# Editing a nanobody against 50S ribosomal protein L23

The target is eukaryotic 50S ribosomal protein L23, or a domain of it: MDKYRIVRHPLTTEHAMKKIEDHNTLVFVCDNRASKPQIKKAVKQLYNVDCIKVNTLIRTDGLKKAYVKLKSEDDALEVANAIGII

The starting nanobody, numbered sequentially like the target: QVQLQESGGGLEQPGGSLRLSCATSGVLSNFHLVGWYRQAPGKQRELVATFVEGDSIMYADFVEGRFTISRDNAKNTVYLQMNGLRPEDTAVYYCHALTISGSRRRRDAYWGQGTQVTVSS

Folding the sequences together gives this model.
């Protein structure tokens, strides 16, 4: 689907910012149909980061929140700065 | 070092239109990301629209089809056509570019100084 997007945008809430600092983790809003492997691939393509794991939950608005923990070679704070989250 | 210069901001009525321009000193095809962010007073900076390498485009959900990103590679300029403006679109709009060099993820981010967009009745 041409307009289908796996990762829609990063989150910038206070909780998401703490995940960056404390857990080397970026937080994104994703399509609810997106699988964890699809999210991992999309984040690599969009931001060129490698992740250890992806945890997801479904928000009340029907969209998926994804917690993307980065490999130790990547610094979530540096990535967040580069992509405009902070 | 890449320099980015925004223009085209201003005051507009709800439902109105503005076209933002971002002139870059770099070649547009060399950017991994190039596009627009905005920051309203008291809020975190957020994505509006960006080109991603390979001609893909990403829009934030709040755009809802009202804004269109485009580019002119010959002029190394990126545009944001903003239609159906709403008071909540009031913010400073920043041009952003990201280069990624090597397989080791060297990320160089560049930001313009911003252009103010104000939407009020």
């Amino acid at each position: 689907m041409d307009k289908y997007r796996i990762v829609r945008h990063p989150l910038t809430t206070e909780h998401a910012m703490k995940k960056i600092e404390d857990h080397n983790t970026l937080v994104f809003v994703c399509d609810n149909r997106a699988s964890k492997p699809q999210i991992k691939k999309a984040v690599k393509q969009l931001y060129n980061v490698d992740c250890i794991k992806v945890n997801t939950l479904i928000r009340t608005d029907g969209l998926k929140k994804a917690y993307v923990k980065l490999k130790s070679e990547d610094d979530a704070l540096e990535v967040a700065n580069a992509i405009g989250i902070i | 070092q890449v320099q980015l210069q925004e223009s085209g901001g201003g005051l507009e009525q709800p439902g109105g239109s503005l076209r933002l321009s971002c002139a870059t000193s770099g070649v547009l095809s060399n950017f991994h990301l190039v596009g627009w962010y905005r920051q309203a007073p008291g809020k975190q900076r957020e994505l509006v629209a960006t080109f991603v390498e390979g001609d893909s485009i990403m829009y934030a959900d709040f755009v809802e089809g009202r804004f269109t990103i485009s580019r002119d590679n010959a002029k190394n300029t990126v545009y944001l056509q903003m239609n159906g403006l709403r008071p909540e679109d009031t913010a400073v709009y920043y041009c952003h570019a990201l280069t990624i060099s090597g397989s080791r993820r060297r990320r160089d981010a560049y930001w313009g100084q911003g252009t103010q967009v104000t939407v009020s009745s």

All structures and binding effects here are computational predictions, with no experimental measurements behind them.

## Glu53Pro/Gly54Asp

What happens when two neighboring residues in the binder's CDR2 loop change?

Result: The variant is predicted to stabilize the complex and becomes the running best. Neither original residue holds a lasting contact, and Pro53 and Asp54 only graze target Gln45. That explains little, though replacing glycine and adding proline may stiffen the loop usefully.

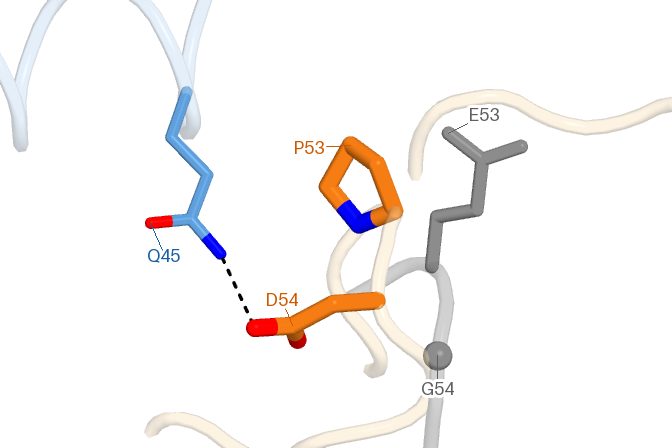
Glu53Pro/Gly54Asp near target Gln45, with old side chains in gray, new ones in orange and target residues in blue. In every panel, a dashed line is a polar contact in that particular model; the text counts only contacts that most of the models share.

## Leu33Val/Ile100Pro/Arg107Asp

How does the binder respond to one edit in CDR1 and two in CDR3?

Result: It falls far behind in the prediction, with no reliable placement on the target. In the running best, Leu33 rests on target Tyr47 and Ile100 on target Asn48. Binder Arg107 hydrogen-bonds to the Asn48 backbone, lies against Val79 and forms salt bridges with Asp74 and Glu78. Those two acids would probably repel aspartate, although all three edits may contribute.

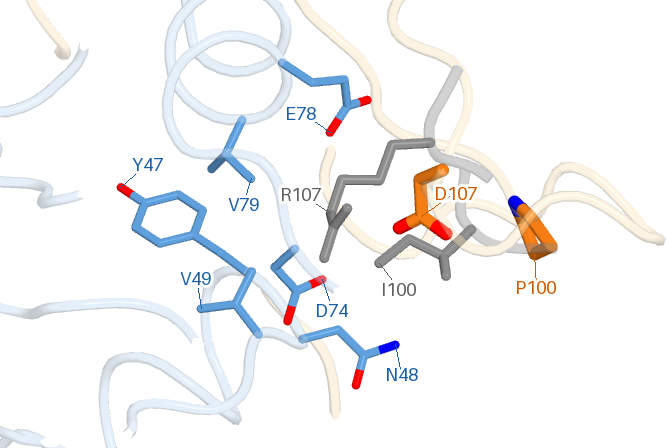
Arg107Asp and Ile100Pro laid onto the earlier design's pose, near target Asn48, Asp74 and Glu78.

## Met58Trp/Arg107Met

What do tryptophan in CDR2 and methionine in CDR3 bring?

Result: These edits are predicted to destabilize the complex. Trp58 keeps methionine's contact with target Leu46 and trades Arg8 for Val7 and Ala42. Binder Met107 touches target Val79 and Ala82 and makes a backbone hydrogen bond with Glu78. It lacks arginine's salt bridges and bond to Asn48, which the added nonpolar contact may not repay.

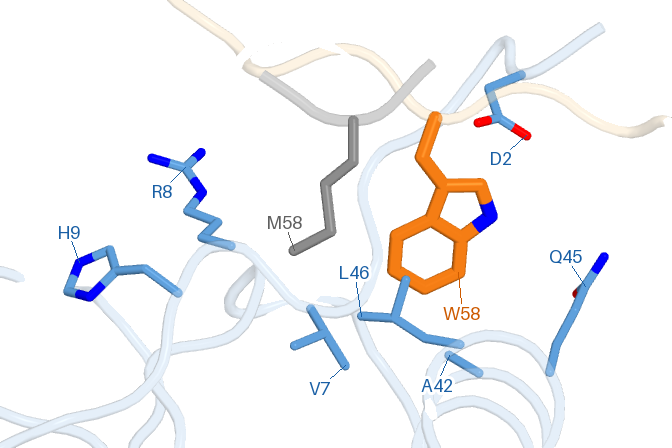
Met58Trp among target Val7, Arg8, Ala42 and Leu46.

## Arg104Thr/Ala109Asn

How do two neutral polar residues fare in CDR3?

Result: The variant comes out far behind in the prediction. Arg104 only brushes target Asn48, and threonine has no regular partner. Asn109 retains alanine's contact with target Ala82 and adds a hydrogen bond to the Asn81 backbone. These contacts do not account for so large a drop.

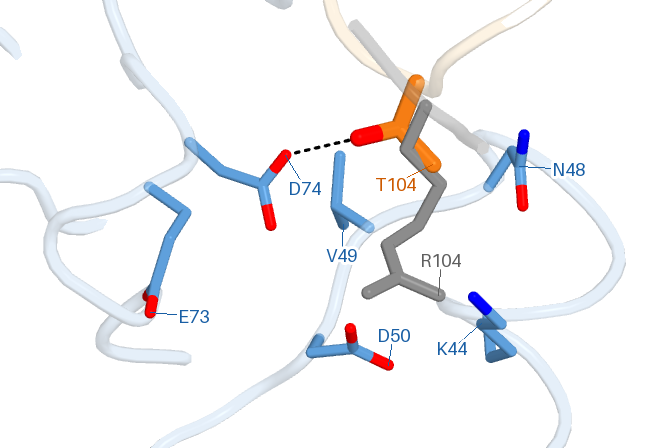
Arg104Thr near target Asn48, Asp50 and Asp74.

## Arg105Lys/Arg107Tyr

What if two CDR3 arginines become lysine and tyrosine?

Result: The predicted stability is about the same, and the running best stays. Where Arg105 has no lasting partner, lysine forms salt bridges with target Asp50 and Asp74 but nears the like-charged Lys44. Binder Tyr107 gives up arginine's salt bridges, hydrogen-bonds to the backbone of target Tyr47 and Asn48, and lies across Glu78, Val79 and Ala82. Gains and losses appear to cancel.

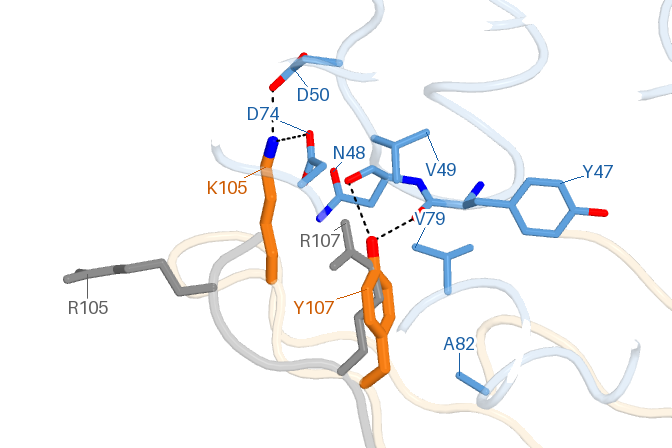
Arg107Tyr and Arg105Lys near target Tyr47, Asn48, Asp50, Asp74 and Val79.

## Tyr59Phe/Arg107Gly

What follows from removing a hydroxyl in CDR2 and a whole side chain in CDR3?

Result: The pair is predicted to destabilize the complex. Binder position 59 stays peripheral, near target Arg8, while Gly107 keeps none of arginine's contacts. Binder Asp61 also loses its salt bridge with target Arg8. New contacts, including a salt bridge from binder Arg106 to target Glu78, apparently fail to compensate.

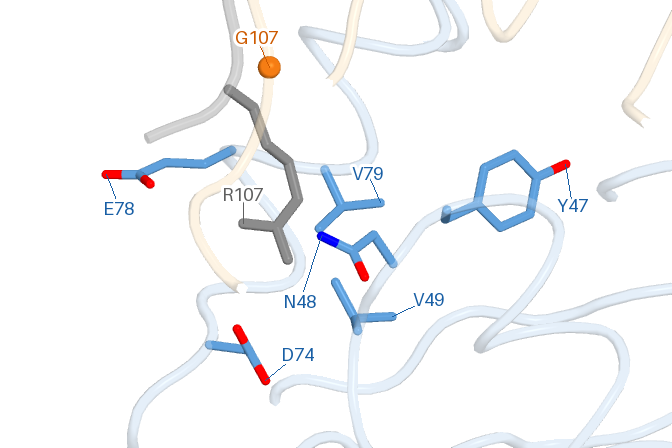
Arg107Gly near target Asn48, Asp74, Glu78 and Val79.

## Pro53Ile/Arg107Tyr/Ala109Gly

How does tyrosine at 107 do alongside edits at 53 and 109?

Result: This variant comes out behind in the prediction. Tyr107 again bonds to the backbone of target Tyr47 and Asn48, and meets Val49 and Val79. Binder Ile53 loses proline's light touch on target Gln45, and Gly109 scarcely reaches target Ala82. Since tyrosine also appears in the variant that breaks even, suspicion falls on the other two edits.

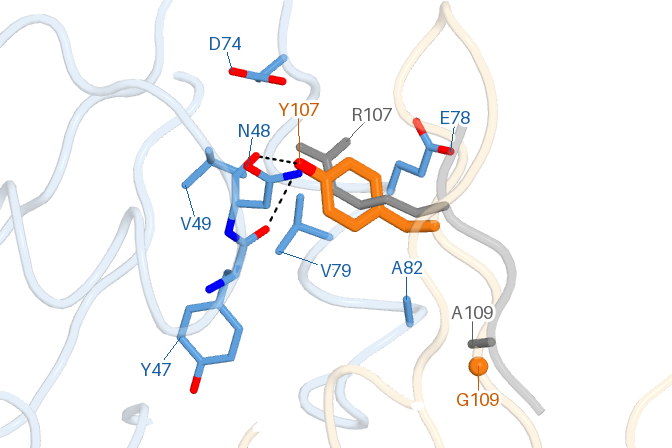
Arg107Tyr and Ala109Gly near target Tyr47, Asn48, Val79 and Ala82.

## His32Arg/Leu33Phe/Leu98Arg

What comes of adding two arginines and a phenylalanine across CDR1 and CDR3?

Result: The combination is predicted to destabilize the complex severely, and its position on the target is uncertain. In the running best, His32 bonds to the backbone of target Gln45, Leu33 meets target Tyr47, and Leu98 covers target Ala82. A charge beside that nonpolar alanine could be costly, but no single edit can be blamed.

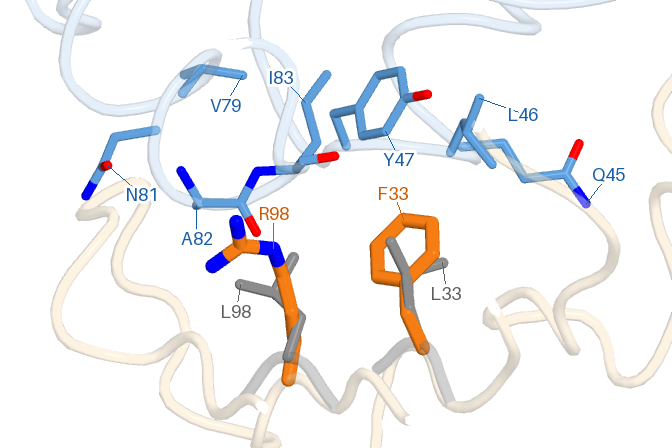
Leu33Phe and Leu98Arg laid onto the earlier design's pose, near target Leu46, Tyr47 and Ala82.

## Leu98Ser/Arg107Ser

What is the effect of two serines in CDR3?

Result: The prediction puts this variant behind. Ser98 still touches target Ala82 and adds a bond to its backbone, but offers less nonpolar surface than leucine. Binder Ser107 only skims target Glu78 and Ala82, probably too short to replace arginine's network. Binder His32 also loses its bond to target Gln45.

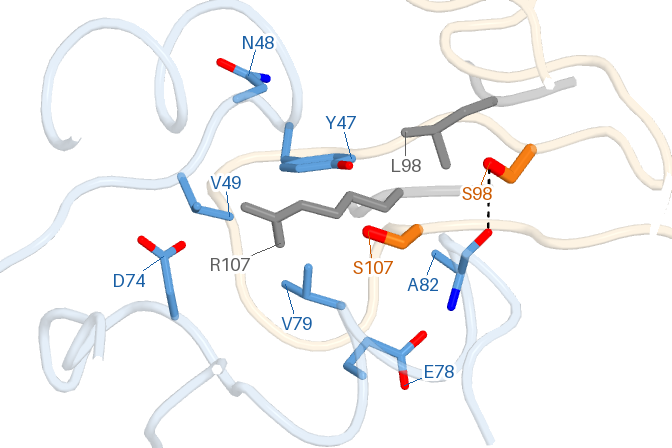
Arg107Ser and Leu98Ser near target Glu78, Val79 and Ala82.

## Arg104Ser/Ala109Met

How do serine and methionine suit these CDR3 positions?

Result: They come out far behind in the prediction, and no dependable binding arrangement emerges. Methionine may crowd target Ala82, against which Ala109 normally sits. Binder Arg104 has only a faint contact with target Asn48, but it is replaced in both variants that enlarge position 109 so far, so its loss could matter too.

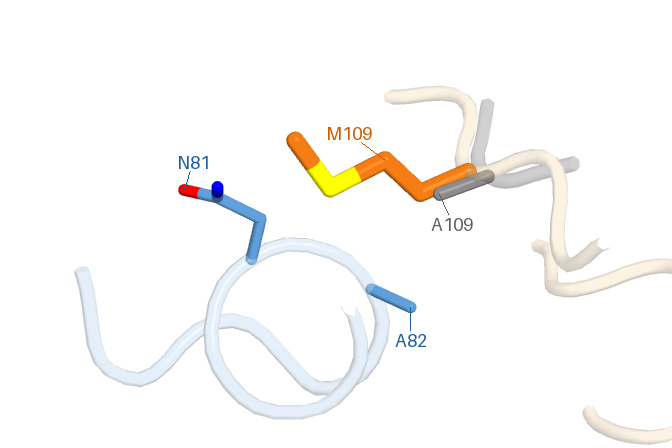
Ala109Met beside target Asn81 and Ala82.

## Leu33Phe/Arg105Lys/Arg107Tyr

What happens when phenylalanine in CDR1 joins lysine and tyrosine in CDR3?

Result: The variant is predicted to stabilize the complex greatly, and all three edits pass into the new running best. Leu33 reaches only target Tyr47, whereas Phe33 spans both Leu46 and Tyr47. Binder Tyr107 replaces arginine's salt bridges with a bond to the target Tyr47 backbone and contact along Glu78, Val79 and Ala82. Binder Lys105 has no persistent partner. Elsewhere, binder Pro53 settles on target Leu46 and binder Ile100 on target Tyr47, while binder His32 lets go of target Gln45.

Arg105Lys/Arg107Tyr alone breaks even, so Leu33Phe makes the difference in this background, probably by covering more of the nonpolar helix surface. Its earlier setback may therefore stem from the accompanying arginines.

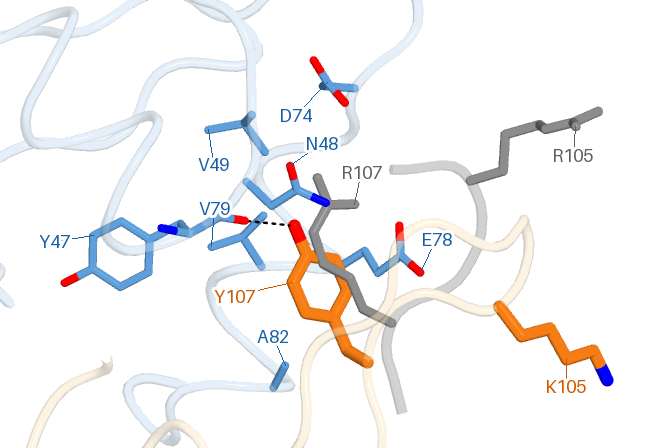
Arg107Tyr and Arg105Lys near target Tyr47, Glu78, Val79 and Ala82.

## Phe33Val/Arg106Glu/Tyr107Phe

How does the running best respond to a smaller residue, a reversed charge and one less hydroxyl?

Result: It drops far behind in the prediction. Val33 no longer holds target Leu46 or Tyr47. Binder Glu106 loses arginine's salt bridge to target Asp74 and its bond to the Asn48 backbone. Binder Phe107 keeps the ring contacts but cannot bond to the target Tyr47 backbone. Each edit removes an interaction, so the cost may be shared.

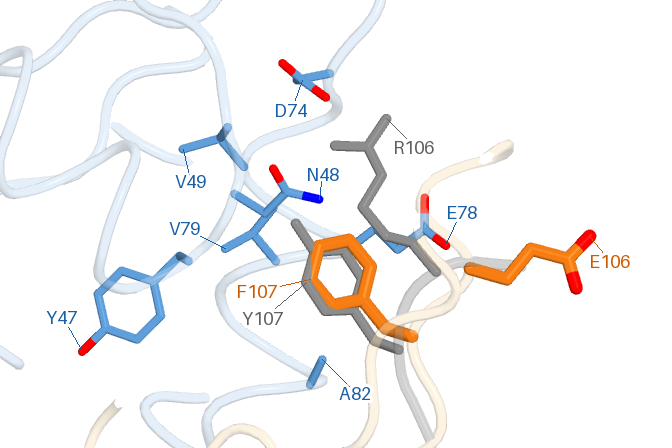
Tyr107Phe and Arg106Glu near target Tyr47, Asn48, Asp74 and Val79.

## Phe31Leu/Phe33Ala

What if both CDR1 phenylalanines become aliphatic?

Result: A large destabilization of the complex is predicted. Binder position 31 stays clear of the target either way, while Ala33 loses target Leu46 and Tyr47. Binder Pro53 also leaves target Leu46, and binder Ser56 loses a hydrogen bond to target Arg5. The missing ring at 33 is the likelier cause, though Phe31 could support the loop's shape.

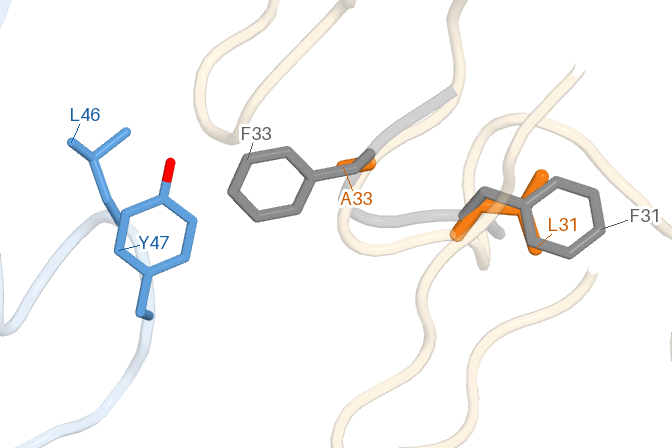
Phe33Ala and Phe31Leu near target Leu46 and Tyr47.

## Pro53Val/Ala109Ile

How do branched side chains fare in CDR2 and CDR3?

Result: The variant finishes far behind in the prediction. Val53 merely grazes target Gln45 and Leu46, whereas proline rests on Leu46. Binder Ile109 meets target Ala82 as alanine does, so its bulk wins no new partner. A looser CDR2 or crowding at 109 could explain the drop.

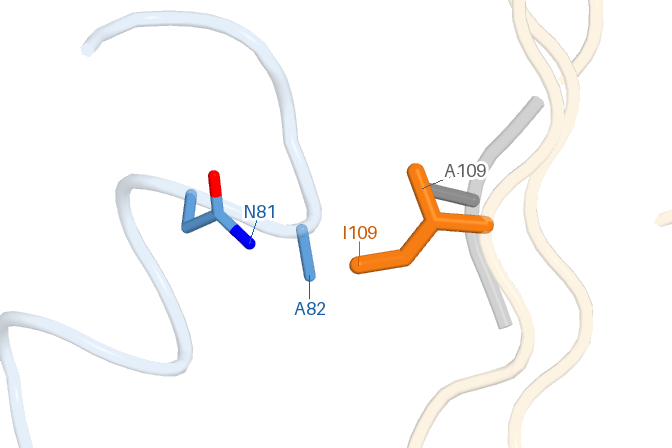
Ala109Ile beside target Asn81 and Ala82.

## Pro53Ile/Ile100Arg

What do isoleucine in CDR2 and arginine in CDR3 do together?

Result: They are predicted to destabilize the complex sharply, leaving the binder's placement unresolved. In the running best, Pro53 contacts target Leu46, and Ile100 lies against target Tyr47 and Asn48. Changing both may disturb the hold on this short stretch from two sides.

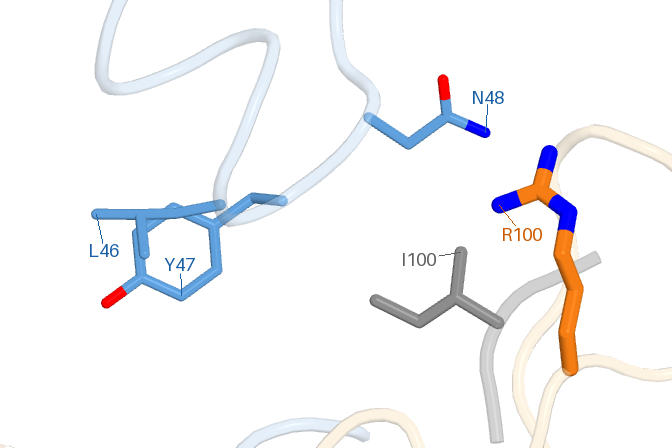
Ile100Arg near target Leu46, Tyr47 and Asn48.

## Asp54Asn/Tyr107Arg

What happens when arginine returns to CDR3 and CDR2 loses an acid?

Result: The prediction places this variant far behind. Arg107 regains salt bridges with target Asp74 and Glu78 and bonds to the Tyr47 and Asn48 backbone. Meanwhile, binder Asn54 loses aspartate's faint contact with target Arg5, and binder Pro53 leaves target Leu46. The contacts explain the drop poorly, but restored salt bridges clearly do not guarantee a better prediction.

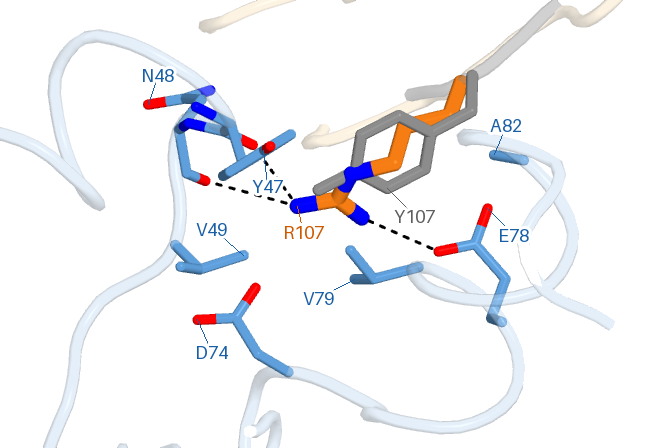
Tyr107Arg near target Tyr47, Asn48, Asp74 and Glu78.

## Ser56Asn/Ala109Thr

How do slightly larger polar residues do in CDR2 and CDR3?

Result: These edits are predicted to destabilize the complex. Asn56 gives up serine's hydrogen bond to target Arg5 and only brushes Tyr4. Binder Thr109 keeps contact with target Ala82 and adds a bond to its backbone, while binder Pro53 slips off target Leu46. The losses in CDR2 may outweigh the new bond.

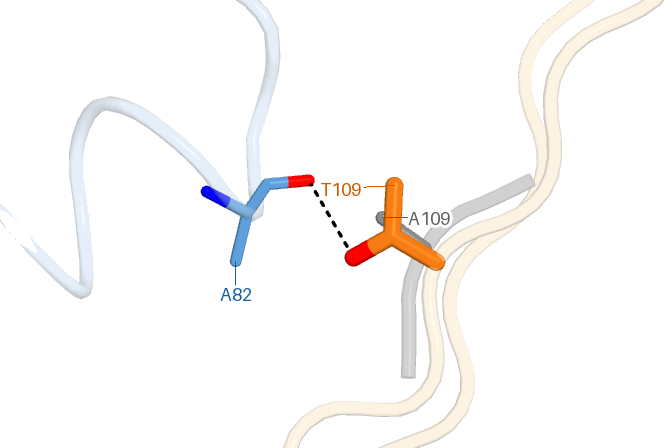
Ala109Thr beside target Ala82.

## Ser56Thr/Ile57Leu/Tyr107Phe

What is the effect of three conservative edits?

Result: Together they come out far behind in the prediction. Thr56 preserves the bond to target Arg5, and position 57 still only skims that residue. Binder Phe107 keeps its ring contacts but loses the bond to the target Tyr47 backbone, and binder framework Arg45 loses one to the target Ile86 backbone. The missing hydroxyl is a plausible contributor, though it is not tested alone.

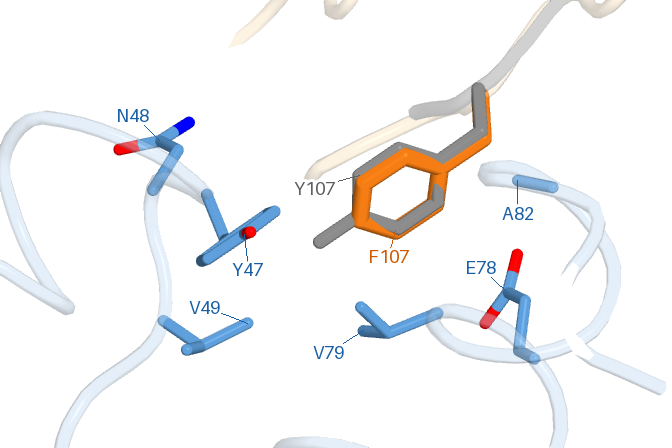
Tyr107Phe near target Tyr47, Glu78, Val79 and Ala82.

## Pro53Ala/Tyr59Val/Tyr107Phe

How does phenylalanine at 107 combine with two smaller CDR2 residues?

Result: The variant is predicted to destabilize the complex. Ala53 loses proline's contact with target Leu46, while binder Val59, like tyrosine, only lightly touches target Arg8 and His9. Binder Phe107 again lacks the bond to target Tyr47. All three variants carrying it fall behind, which suggests that the hydroxyl matters.

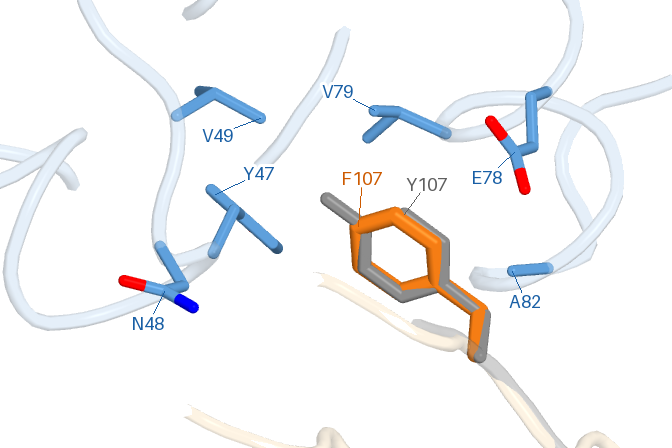
Tyr107Phe beside target Tyr47, Val79 and Ala82.

## What the predictions favor

The best design overall carries Leu33Phe/Glu53Pro/Gly54Asp/Arg105Lys/Arg107Tyr and comes out far ahead of the start in the prediction, with a confidently modelled interface.

Its sequence: QVQLQESGGGLEQPGGSLRLSCATSGVLSNFHFVGWYRQAPGKQRELVATFVPDDSIMYADFVEGRFTISRDNAKNTVYLQMNGLRPEDTAVYYCHALTISGSRKRYDAYWGQGTQVTVSS

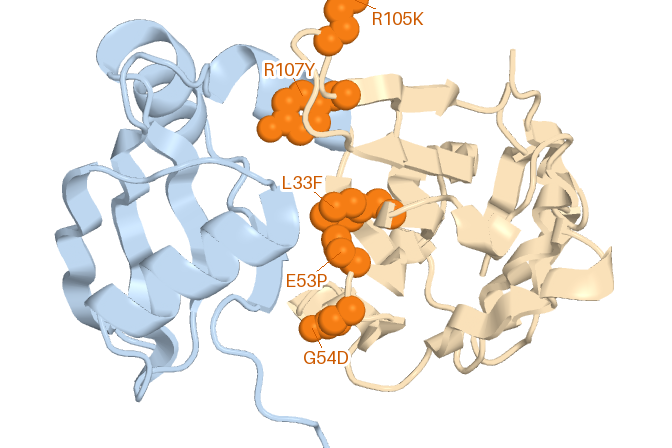
The whole final complex, with the target in pale blue, the binder in pale orange and side chains that differ from the start as orange spheres.

The predictions favor nonpolar cover for target Leu46 and Tyr47. Binder Phe33 has the clearest support, and Val52, Pro53, Met58 and Ile100 complete the patch. Along the target helix bearing Glu78, Val79 and Ala82, they favor Leu98, a small Ala109, and Tyr107, whose ring covers the surface while its hydroxyl reaches the target Tyr47 backbone.

Polar contacts surround this core. Binder Arg106 pairs with target Asp74 and, with Ser101, bonds to target Asn48. Binder Ser56 bonds to target Arg5, and binder Asp61 engages target Arg8 and His9. Binder Tyr37, Arg45 and His96 bond to the target backbone between Ala82 and Ile86, and binder Trp111 rests on target Gly84. Of these, only Ser56 and Arg106 are ever edited.

The predictions disfavor small residues at binder position 33, replacing Pro53 or Ala109, arginine at 98 or 100, acids at 106 or 107, and removing the Tyr107 hydroxyl. Each warning comes from combined edits, so the repeated patterns deserve the most weight.